Interviewer: A phenylalanine sits on a strand of the target, a HicB-like antitoxin domain-containing protein, in a site that also takes in an acidic loop and a helix. Our binder is an antibody Fv, numbered sequentially along each chain.

The target is: MFYTVILEPDEDGVWVAECLELLGCFSQGKTQEEALNNIKDAIKLYLEVKQELNMHSQRKVCQVEVA

The starting design is: VH: QVQLQQPGAEVVKPGASVRLSCKASGYTDTDDITNWVKQRPGQGLEWIGNIDPEDGNTNHNEKFKSKATLTADTSSSTAYMQLSSLTSDDSAVYYCARRRRNMDDLKYWGQGTTLTVSS VL: DVQMTQSPASLSVSVGETVTITCRASENIINNLAWYQQKQGKSPQLLVYAADNLKAGVPSRFSGSGSGTQYSLKINSLQSEDFGSYYCQHGIFFKTTFGSGTKLEIK

Folding the sequences together gives this model.
């Protein structure tokens, strides 16, 4: 399974990774490699929590195409 | 450079409501999430909740869900917290703090509003 | 619902000593932990974020470490301006929890 990650440094030079498909799923690292490794752990946790919440949630995930 | 401006003090009577404000400067958009924190005299920090100004979504510490109502006005870069049915237990310093949308830490803090609930 | 246990609650030390403050989480928090300093009468100030990243402008005698469920803030060669209260903070999925705090006092 692949996820889309944006990497950028913050004002202190710390790398911030954000997963575009998962709202609120991000991580940090001193290097790009560290931030990418950390986002993998954050994604796994996000999916575990979301699976539990989705069993009891009325929320729907939708995709729309924009011209 | 972000600065968060809060009134220094508010004095209110028991049973009343109060609306505390947190005005940000140095921003032109609404991508930061405003958090509210309570600190009673000599006590630790308690997270009250936050508001995403982009869509108005809020998250609360369950302890404060019925006490605090969080709103934001993006045109003035101001977040608000209304505290209802005030008692002496609500006397505290209330901080606003902001985090960037893609970070969990609270990098920017206001100086706090000292709320005194006094008869 | 993550519980944060911070220790010690207070600590009496002298200038020049090395101090370690710990914060333990009830579950793996994947380095989503920050440390704050609060001097009396002032708002908290961020020192360390994402477990071990020092905010710019914070003296290098401060350092964060840890992983999983256990994290520490270390202050090497304590200075007189370092006395005050220290808090750990965990945030994830737009929610935040603070540790109970550590009051650092002059011996």
């Amino acid at each position: 399974m692949f996820y889309t990650v944006i990497l950028e440094p913050d004002e202190d030079g710390v790398w911030v990774a954000e997963c575009l498909e998962l709202l609120g799923c991000f991580s940090q690292g001193k290097t790009q490699e560290e931030a990418l490794n950390n986002i993998k752990d954050a994604i796994k946790l996000y999916l575990e929590v979301k699976q539990e919440l989705n069993m009891h949630s009325q929320r729907k995930v939708c995709q729309v195409e924009v011209a | 450079q972000v600065q968060l401006q809060q009134p220094g003090a508010e004095v209110v009577k028991p049973g009343a409501s109060v609306r505390l404000s947190c005005k940000a400067s140095g921003y032109t958009d609404t991508d930061d999430i405003t958090n509210w924190v309570k600190q009673r005299p000599g006590q630790g920090l308690e997270w009250i909740g936050n508001i995403d100004p982009e869509d108005g979504n809020t998250n609360h510490n369950e302890k404060f869900k019925s006490k605090a109502t969080l709103t934001a006005d993006t045109s003035s870069s101001t977040a608000y917290m209304q505290l209802s049915s005030l008692t002496s237990d609500d006397s505290a310093v209330y901080y606003c703090a902001r985090r960037r949308r893609n970070m969990d830490d609270l990098k920017y803090w206001g100086q706090g509003t000292t709320l005194t609930v006094s008869s | 619902d993550v519980q944060m246990t911070q220790s010690p609650a207070s600590l009496s030390v002298s200038v020049g000593e090395t101090v370690t403050i710990t914060c333990r989480a009830s579950e793996n928090i994947i380095n989503n932990l920050a440390w704050y300093q609060q001097k009396q009468g002032k708002s908290p100030q961020l020192l360390v974020y994402a477990a071990d990243n020092l905010k710019a402008g914070v003296p290098s005698r401060f350092s964060g470490s840890g992983s999983g469920t256990q994290y520490s803030l270390k202050i090497n060669s304590l200075q007189s301006e370092d006395f005050g209260s220290y808090y750990c903070q965990h945030g994830i999925f737009f929610k935040t929890t603070f540790g109970s705090g550590t009051k650092l006092e002059i011996k």

Designer: That residue is target F26. Every structure and outcome here is a computed prediction, untested by experiment. Each candidate is compared with the reference, the best design so far.

Interviewer: Heavy-chain N102 rests against target V16 and F26, and heavy-chain M103 against V16. Tell me what N102F+M103Q does to affinity.

Designer: It leaves predicted affinity about unchanged, so the reference stays. The new phenylalanine meets target E18 and F26, while the glutamine hydrogen-bonds to D10 and Q28. Light-chain A56 loses its backbone bond to target D12, possibly offsetting those gains.

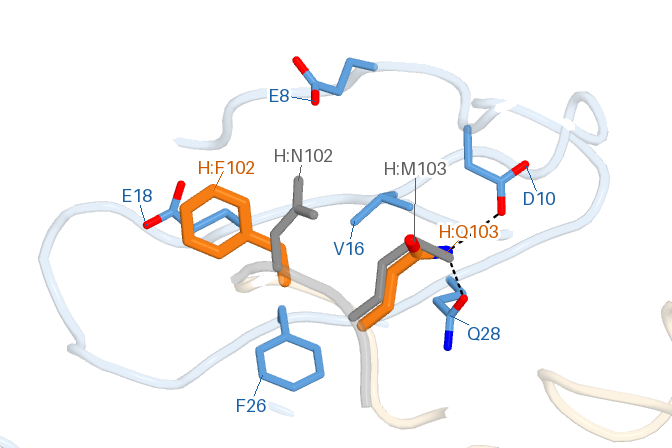
Heavy-chain N102F+M103Q, with old side chains gray and new ones orange, near target V16, E18, F26 and Q28 in blue. In every panel, a dashed line is a polar contact in that particular model; the text goes by what most predictions agree on, which may be fewer bonds.

Interviewer: Light-chain F93 lies against target L45, Y46 and V49, and light-chain F94 against L23 and G24. Is F93V+F94Q tolerated without loss of affinity?

Designer: No, predicted affinity is lost. The pose is uncertain, but removing both rings probably leaves this nonpolar patch poorly covered.

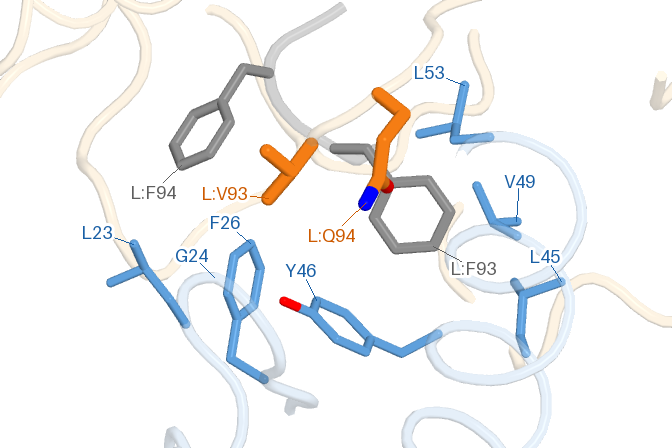
Light-chain F93V+F94Q near target L23, G24, L45, Y46 and V49.

Interviewer: Light-chain I30 touches target D41, A42 and L45. Light-chain Y49, in the framework, hydrogen-bonds to target D10 and D12 and touches V14. Is I30L+Y49S stronger or weaker than the reference?

Designer: Weaker, as modelled, with no reliable pose. Serine is probably too short to replace tyrosine's bonds.

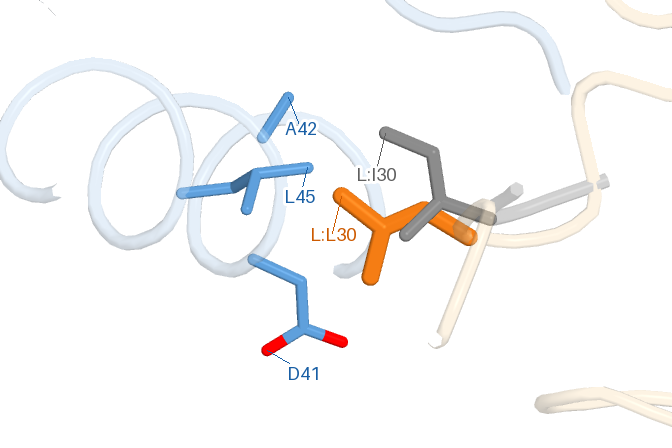
Light-chain I30L beside target D41, A42 and L45.

Interviewer: Light-chain A56 bonds through its backbone to target D12, and light-chain F93 covers the target helix. In what direction, if any, would A56D+F93Y move binding?

Designer: Downward, in the prediction. The contacts are unresolved, but aspartate may repel target D12, and tyrosine's hydroxyl may suit the nonpolar patch poorly.

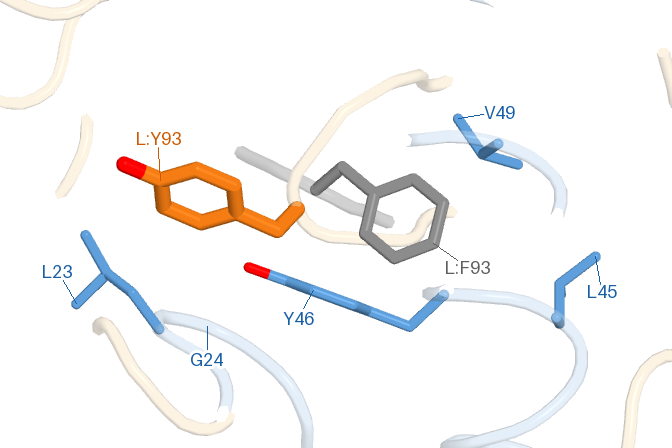
Light-chain F93Y near target L45, Y46 and V49.

Interviewer: Heavy-chain R100 grazes target E11. Light-chain D52 makes a salt bridge and backbone bond with target K30, close to acidic E34. What does R100L+D52F do to affinity?

Designer: It lowers predicted affinity and leaves the pose unsettled. Losing the salt bridge may cost more than relieving repulsion from target E34 gains, though the arginine could matter too.

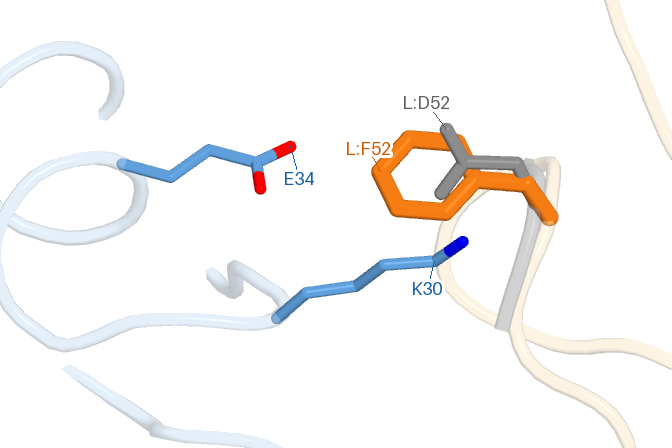
Light-chain D52F beside target K30 and E34.

Interviewer: Light-chain A50 sits against target Q28, and light-chain F93 against the helix. Is A50R+F93L tolerated?

Designer: No, computed affinity falls. With no dependable pose, I can only infer that arginine crowds a small space or that leucine covers less of the helix.

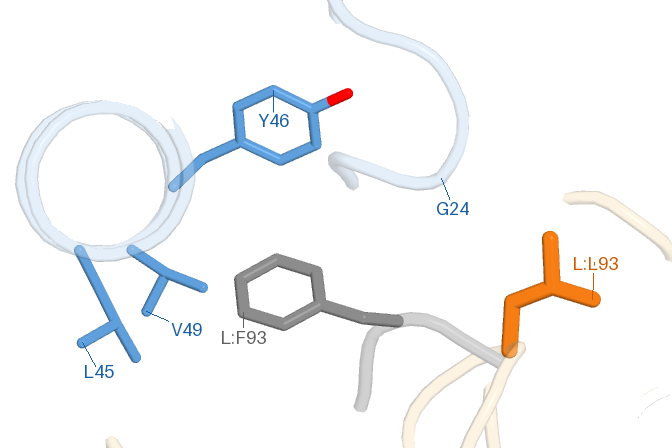
Light-chain F93L, laid onto the reference pose, near target L45, Y46 and V49.

Interviewer: Light-chain I30 and F93 both contact the helix around target L45. Is I30L+F93E a stronger or weaker binder?

Designer: Weaker, by prediction. Its placement is unclear, but putting glutamate's charge against hydrophobic side chains is likely costly.

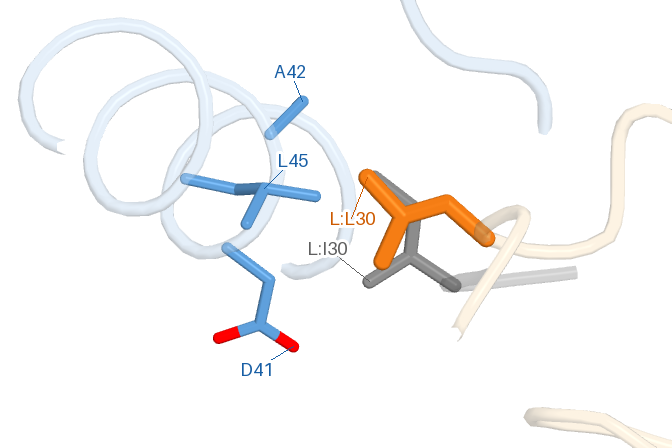
Light-chain I30L with target D41, A42 and L45.

Interviewer: At those same helix contacts, which way would light-chain I30K+F93V move binding?

Designer: Downward, as computed, again without a trustworthy pose. Lysine could in principle pair with target D41, but any such benefit seems outweighed by lost hydrophobic contact.

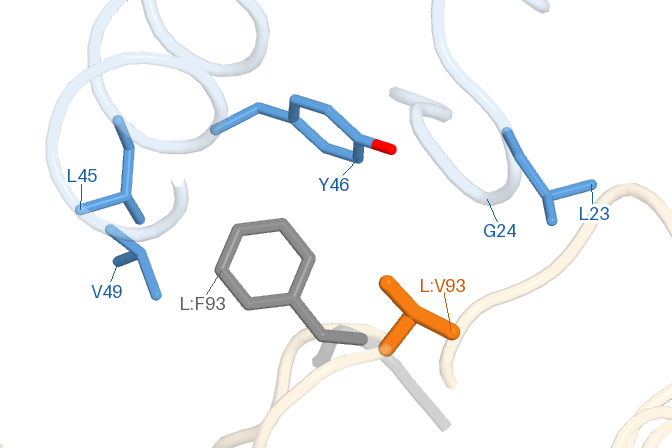
Light-chain F93V near target L45, Y46 and V49.

Interviewer: Light-chain I30 meets the helix, and light-chain F94 the loop at target L23 and G24. Tell me what I30L+F94Y does to affinity.

Designer: It leaves predicted affinity about level, and the reference stands. The pose is doubtful, though keeping an aliphatic side chain and an aromatic ring may preserve similar contacts.

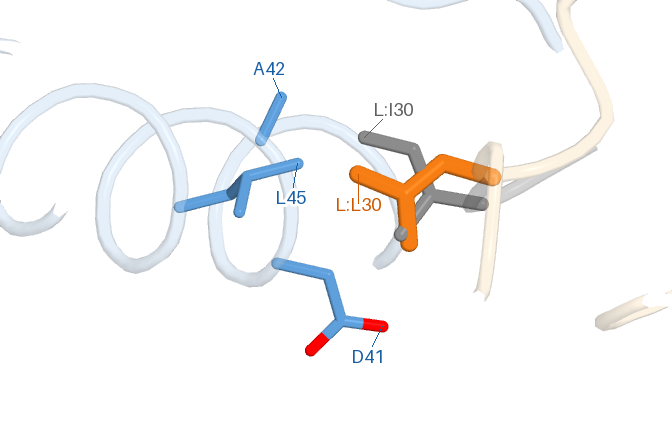
Light-chain I30L alongside target D41, A42 and L45.

Interviewer: Heavy-chain M103 touches target V16. Light-chain N53 touches target V14 and hydrogen-bonds to K30. Is M103S+N53V tolerated?

Designer: Yes, with predicted affinity about unchanged, though it isn't carried forward. Serine only brushes target F26 and Q28, while valine lies against V14 and K30. The asparagine's hydrogen bond therefore looks replaceable.

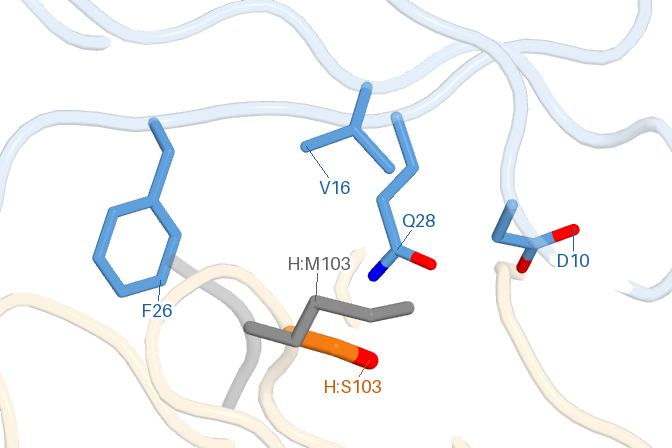
Heavy-chain M103S near target D10, V16, F26 and Q28.

Interviewer: Light-chain A50 contacts target Q28, and light-chain A56 bonds to target D12. Is A50L+A56I stronger or weaker?

Designer: Weaker in the model, with uncertain contacts. Leucine may overfill the space, as arginine might have, or isoleucine may suit the acidic loop poorly.

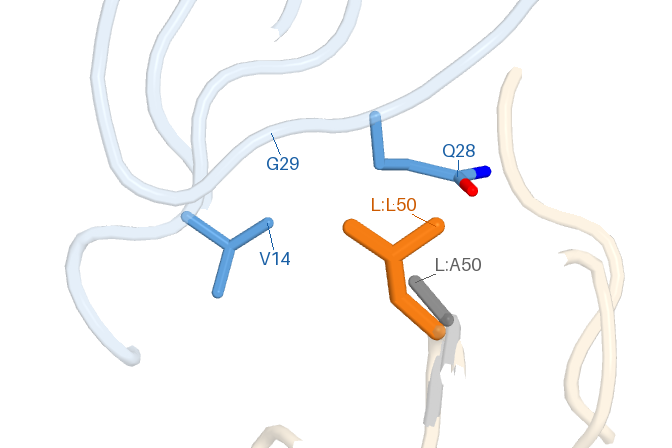
Light-chain A50L beside target V14, Q28 and G29.

Interviewer: Heavy-chain R100 skims target E11, and light-chain F93 covers target L45, Y46 and V49. Where would R100Y+F93L move binding?

Designer: Downward, by prediction, and no clear pose emerges. Every candidate replacing light-chain F93 has fared worse, suggesting that phenylalanine fits best, although each carries another mutation.

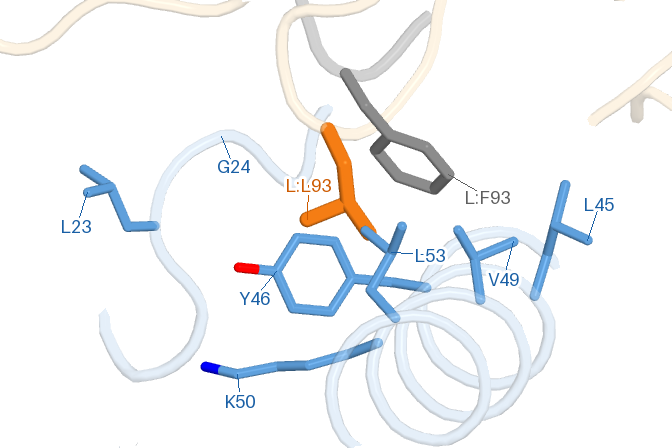
Light-chain F93L near target L45, Y46, V49 and L53.

Interviewer: Light-chain Y49 bonds to target D10 and D12, light-chain N53 bonds to target K30, and both touch V14. What does Y49E+N53T do to affinity?

Designer: It lowers expected affinity. The geometry is unreliable, but glutamate would bring a negative charge toward the target's aspartates, a plausible penalty.

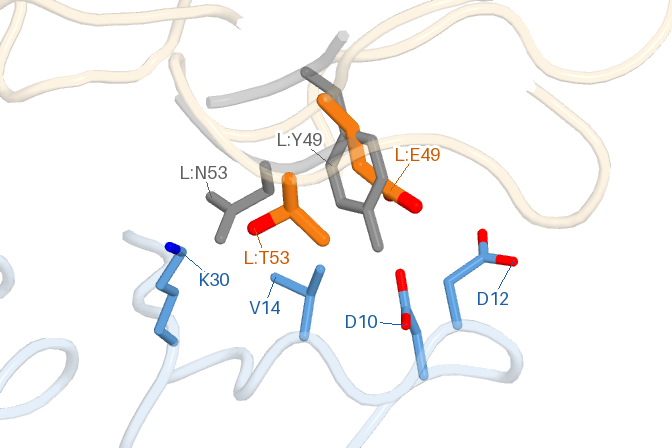
Light-chain Y49E+N53T near target D10, D12, V14 and K30.

Interviewer: Heavy-chain M103 rests on target V16, and light-chain A56 holds target D12 through its backbone. Is M103Q+A56T tolerated?

Designer: Yes, and predicted affinity even improves greatly, making this the reference. Glutamine keeps target V16 and hydrogen-bonds to D10. Threonine retains the backbone bond and adds a side-chain bond to target D12. Elsewhere, heavy-chain N102 bonds to target E8, and light-chain K55 forms salt bridges with target E11 and D12.

Neutral hydrogen-bond donors probably suit this acidic stretch. Neither mutation gets sole credit, since M103Q brings no net gain when paired with N102F.

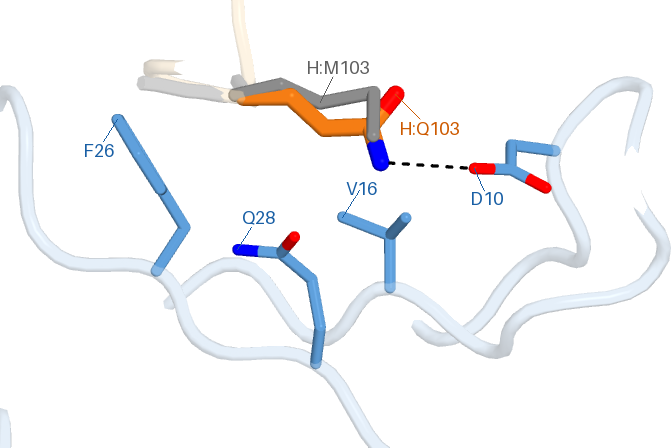
Heavy-chain M103Q near target D10, V16, F26 and Q28.

Interviewer: Heavy-chain D105 just reaches target Q28, while light-chain N53 contacts target V14 and K30. Is D105A+N53T stronger or weaker than this reference?

Designer: Stronger, as predicted, so both mutations are kept. Alanine makes no lasting contact, and threonine keeps only target V14. Heavy-chain Q103 and D104 gain hydrogen bonds to target Q28. Light-chain I30 shifts from target L45 to N38, and light-chain D52 loses its backbone bond to target K30. The heavy-chain loop may settle better around target Q28. The result also points toward Y49E as the problem in Y49E+N53T.

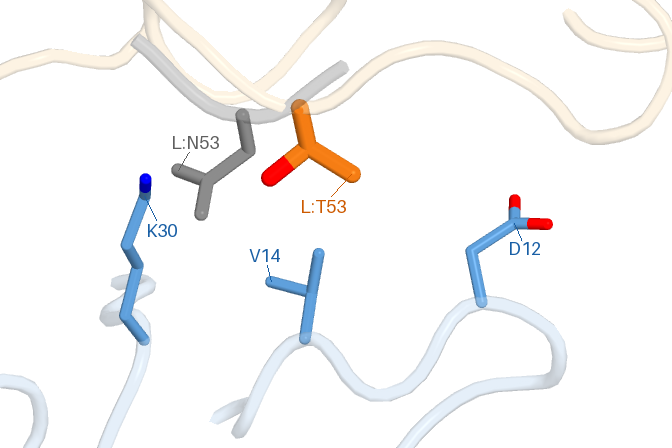
Light-chain N53T beside target D12, V14 and K30.

Interviewer: Heavy-chain I33 has no stable target contact, and heavy-chain R99 only brushes target F26. In what direction would I33L+R99S move binding?

Designer: Upward, in the prediction, and this becomes the reference. Neither new residue holds the target, so the effect is probably indirect. Light-chain I92 now meets target F26, light-chain F93 bonds backbone to backbone with target G24, and heavy-chain K107 rests on target E11. Heavy-chain N102 loses its bond to target E8. Removing the bulky arginine may let neighbouring loops close in.

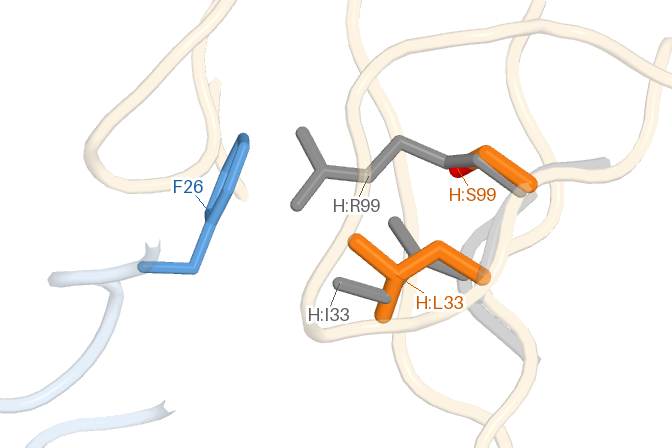
Heavy-chain I33L+R99S with target F26.

Interviewer: Heavy-chain D55 makes no persistent contact, and light-chain N32 hydrogen-bonds to target Q28. Tell me what D55S+N32Y does to affinity.

Designer: It lowers predicted affinity sharply, so the reference stays. Serine makes no steady contact either. Tyrosine leans on target F26 and bonds to its backbone, but gives up Q28. Heavy-chain R100 and N102 gain contacts, while light-chain I30 loses target N38, light-chain I92 loses F26, and light-chain F93 loses its bond to G24. The larger ring may displace its neighbours even as it makes contacts of its own.

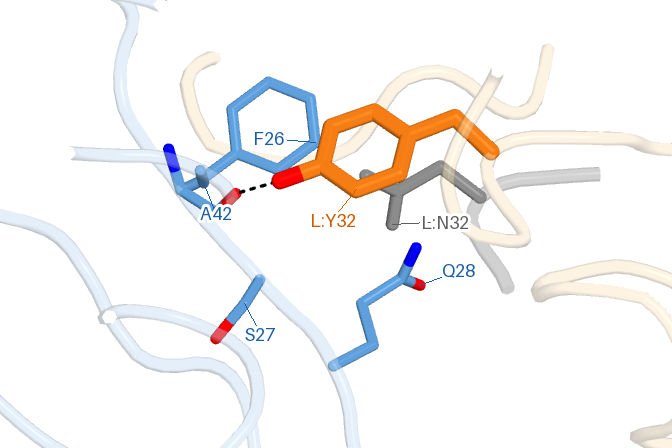
Light-chain N32Y near target F26, S27, Q28 and A42.

Interviewer: Which design is best overall?

Designer: The one carrying heavy-chain I33L+R99S+M103Q+D105A and light-chain N53T+A56T. It is predicted to bind far better than the start, with a confidently modelled interface.

Its sequence is: VH: QVQLQQPGAEVVKPGASVRLSCKASGYTDTDDLTNWVKQRPGQGLEWIGNIDPEDGNTNHNEKFKSKATLTADTSSSTAYMQLSSLTSDDSAVYYCARSRRNQDALKYWGQGTTLTVSS VL: DVQMTQSPASLSVSVGETVTITCRASENIINNLAWYQQKQGKSPQLLVYAADTLKTGVPSRFSGSGSGTQYSLKINSLQSEDFGSYYCQHGIFFKTTFGSGTKLEIK

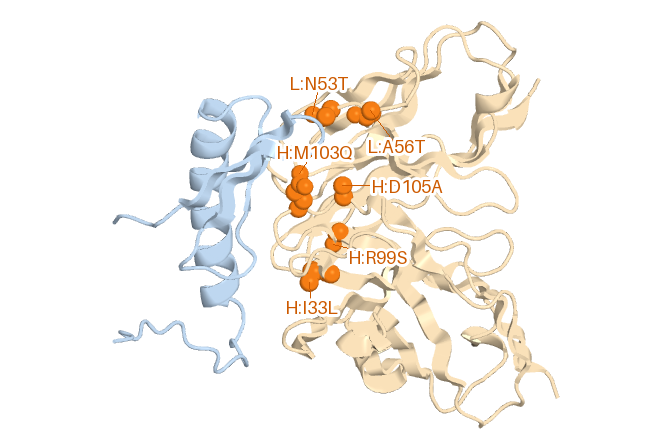
The final complex, with the target pale blue, the binder pale orange and mutated side chains as orange spheres.

Interviewer: What does this target want from a binder?

Designer: The predictions favor hydrogen-bond donors and positive charges facing target E8, D10, E11 and D12. Heavy-chain Q103 and light-chain Y49 and T56 supply hydrogen bonds, while heavy-chain R100 and K107 and light-chain K55 supply salt bridges. Target K30 takes an acid, light-chain D52.

Around target Q28, they favor polar partners at light-chain N32 and heavy-chain Q103 and D104, with a small residue at light-chain A50. Target F26, the helix and the G24 loop call for hydrophobic cover from aliphatic light-chain I30 and I92 and aromatic light-chain F93 and F94.

Because the mutations come in pairs, single-position lessons remain inferences. On the light chain, the predictions argue against acids at positions 49 and 56, bulk at 32 and 50, and replacing Y49, D52 or F93. They also favor trimming heavy-chain R99 and D105, which hardly reach the target and may hinder the neighbours that do.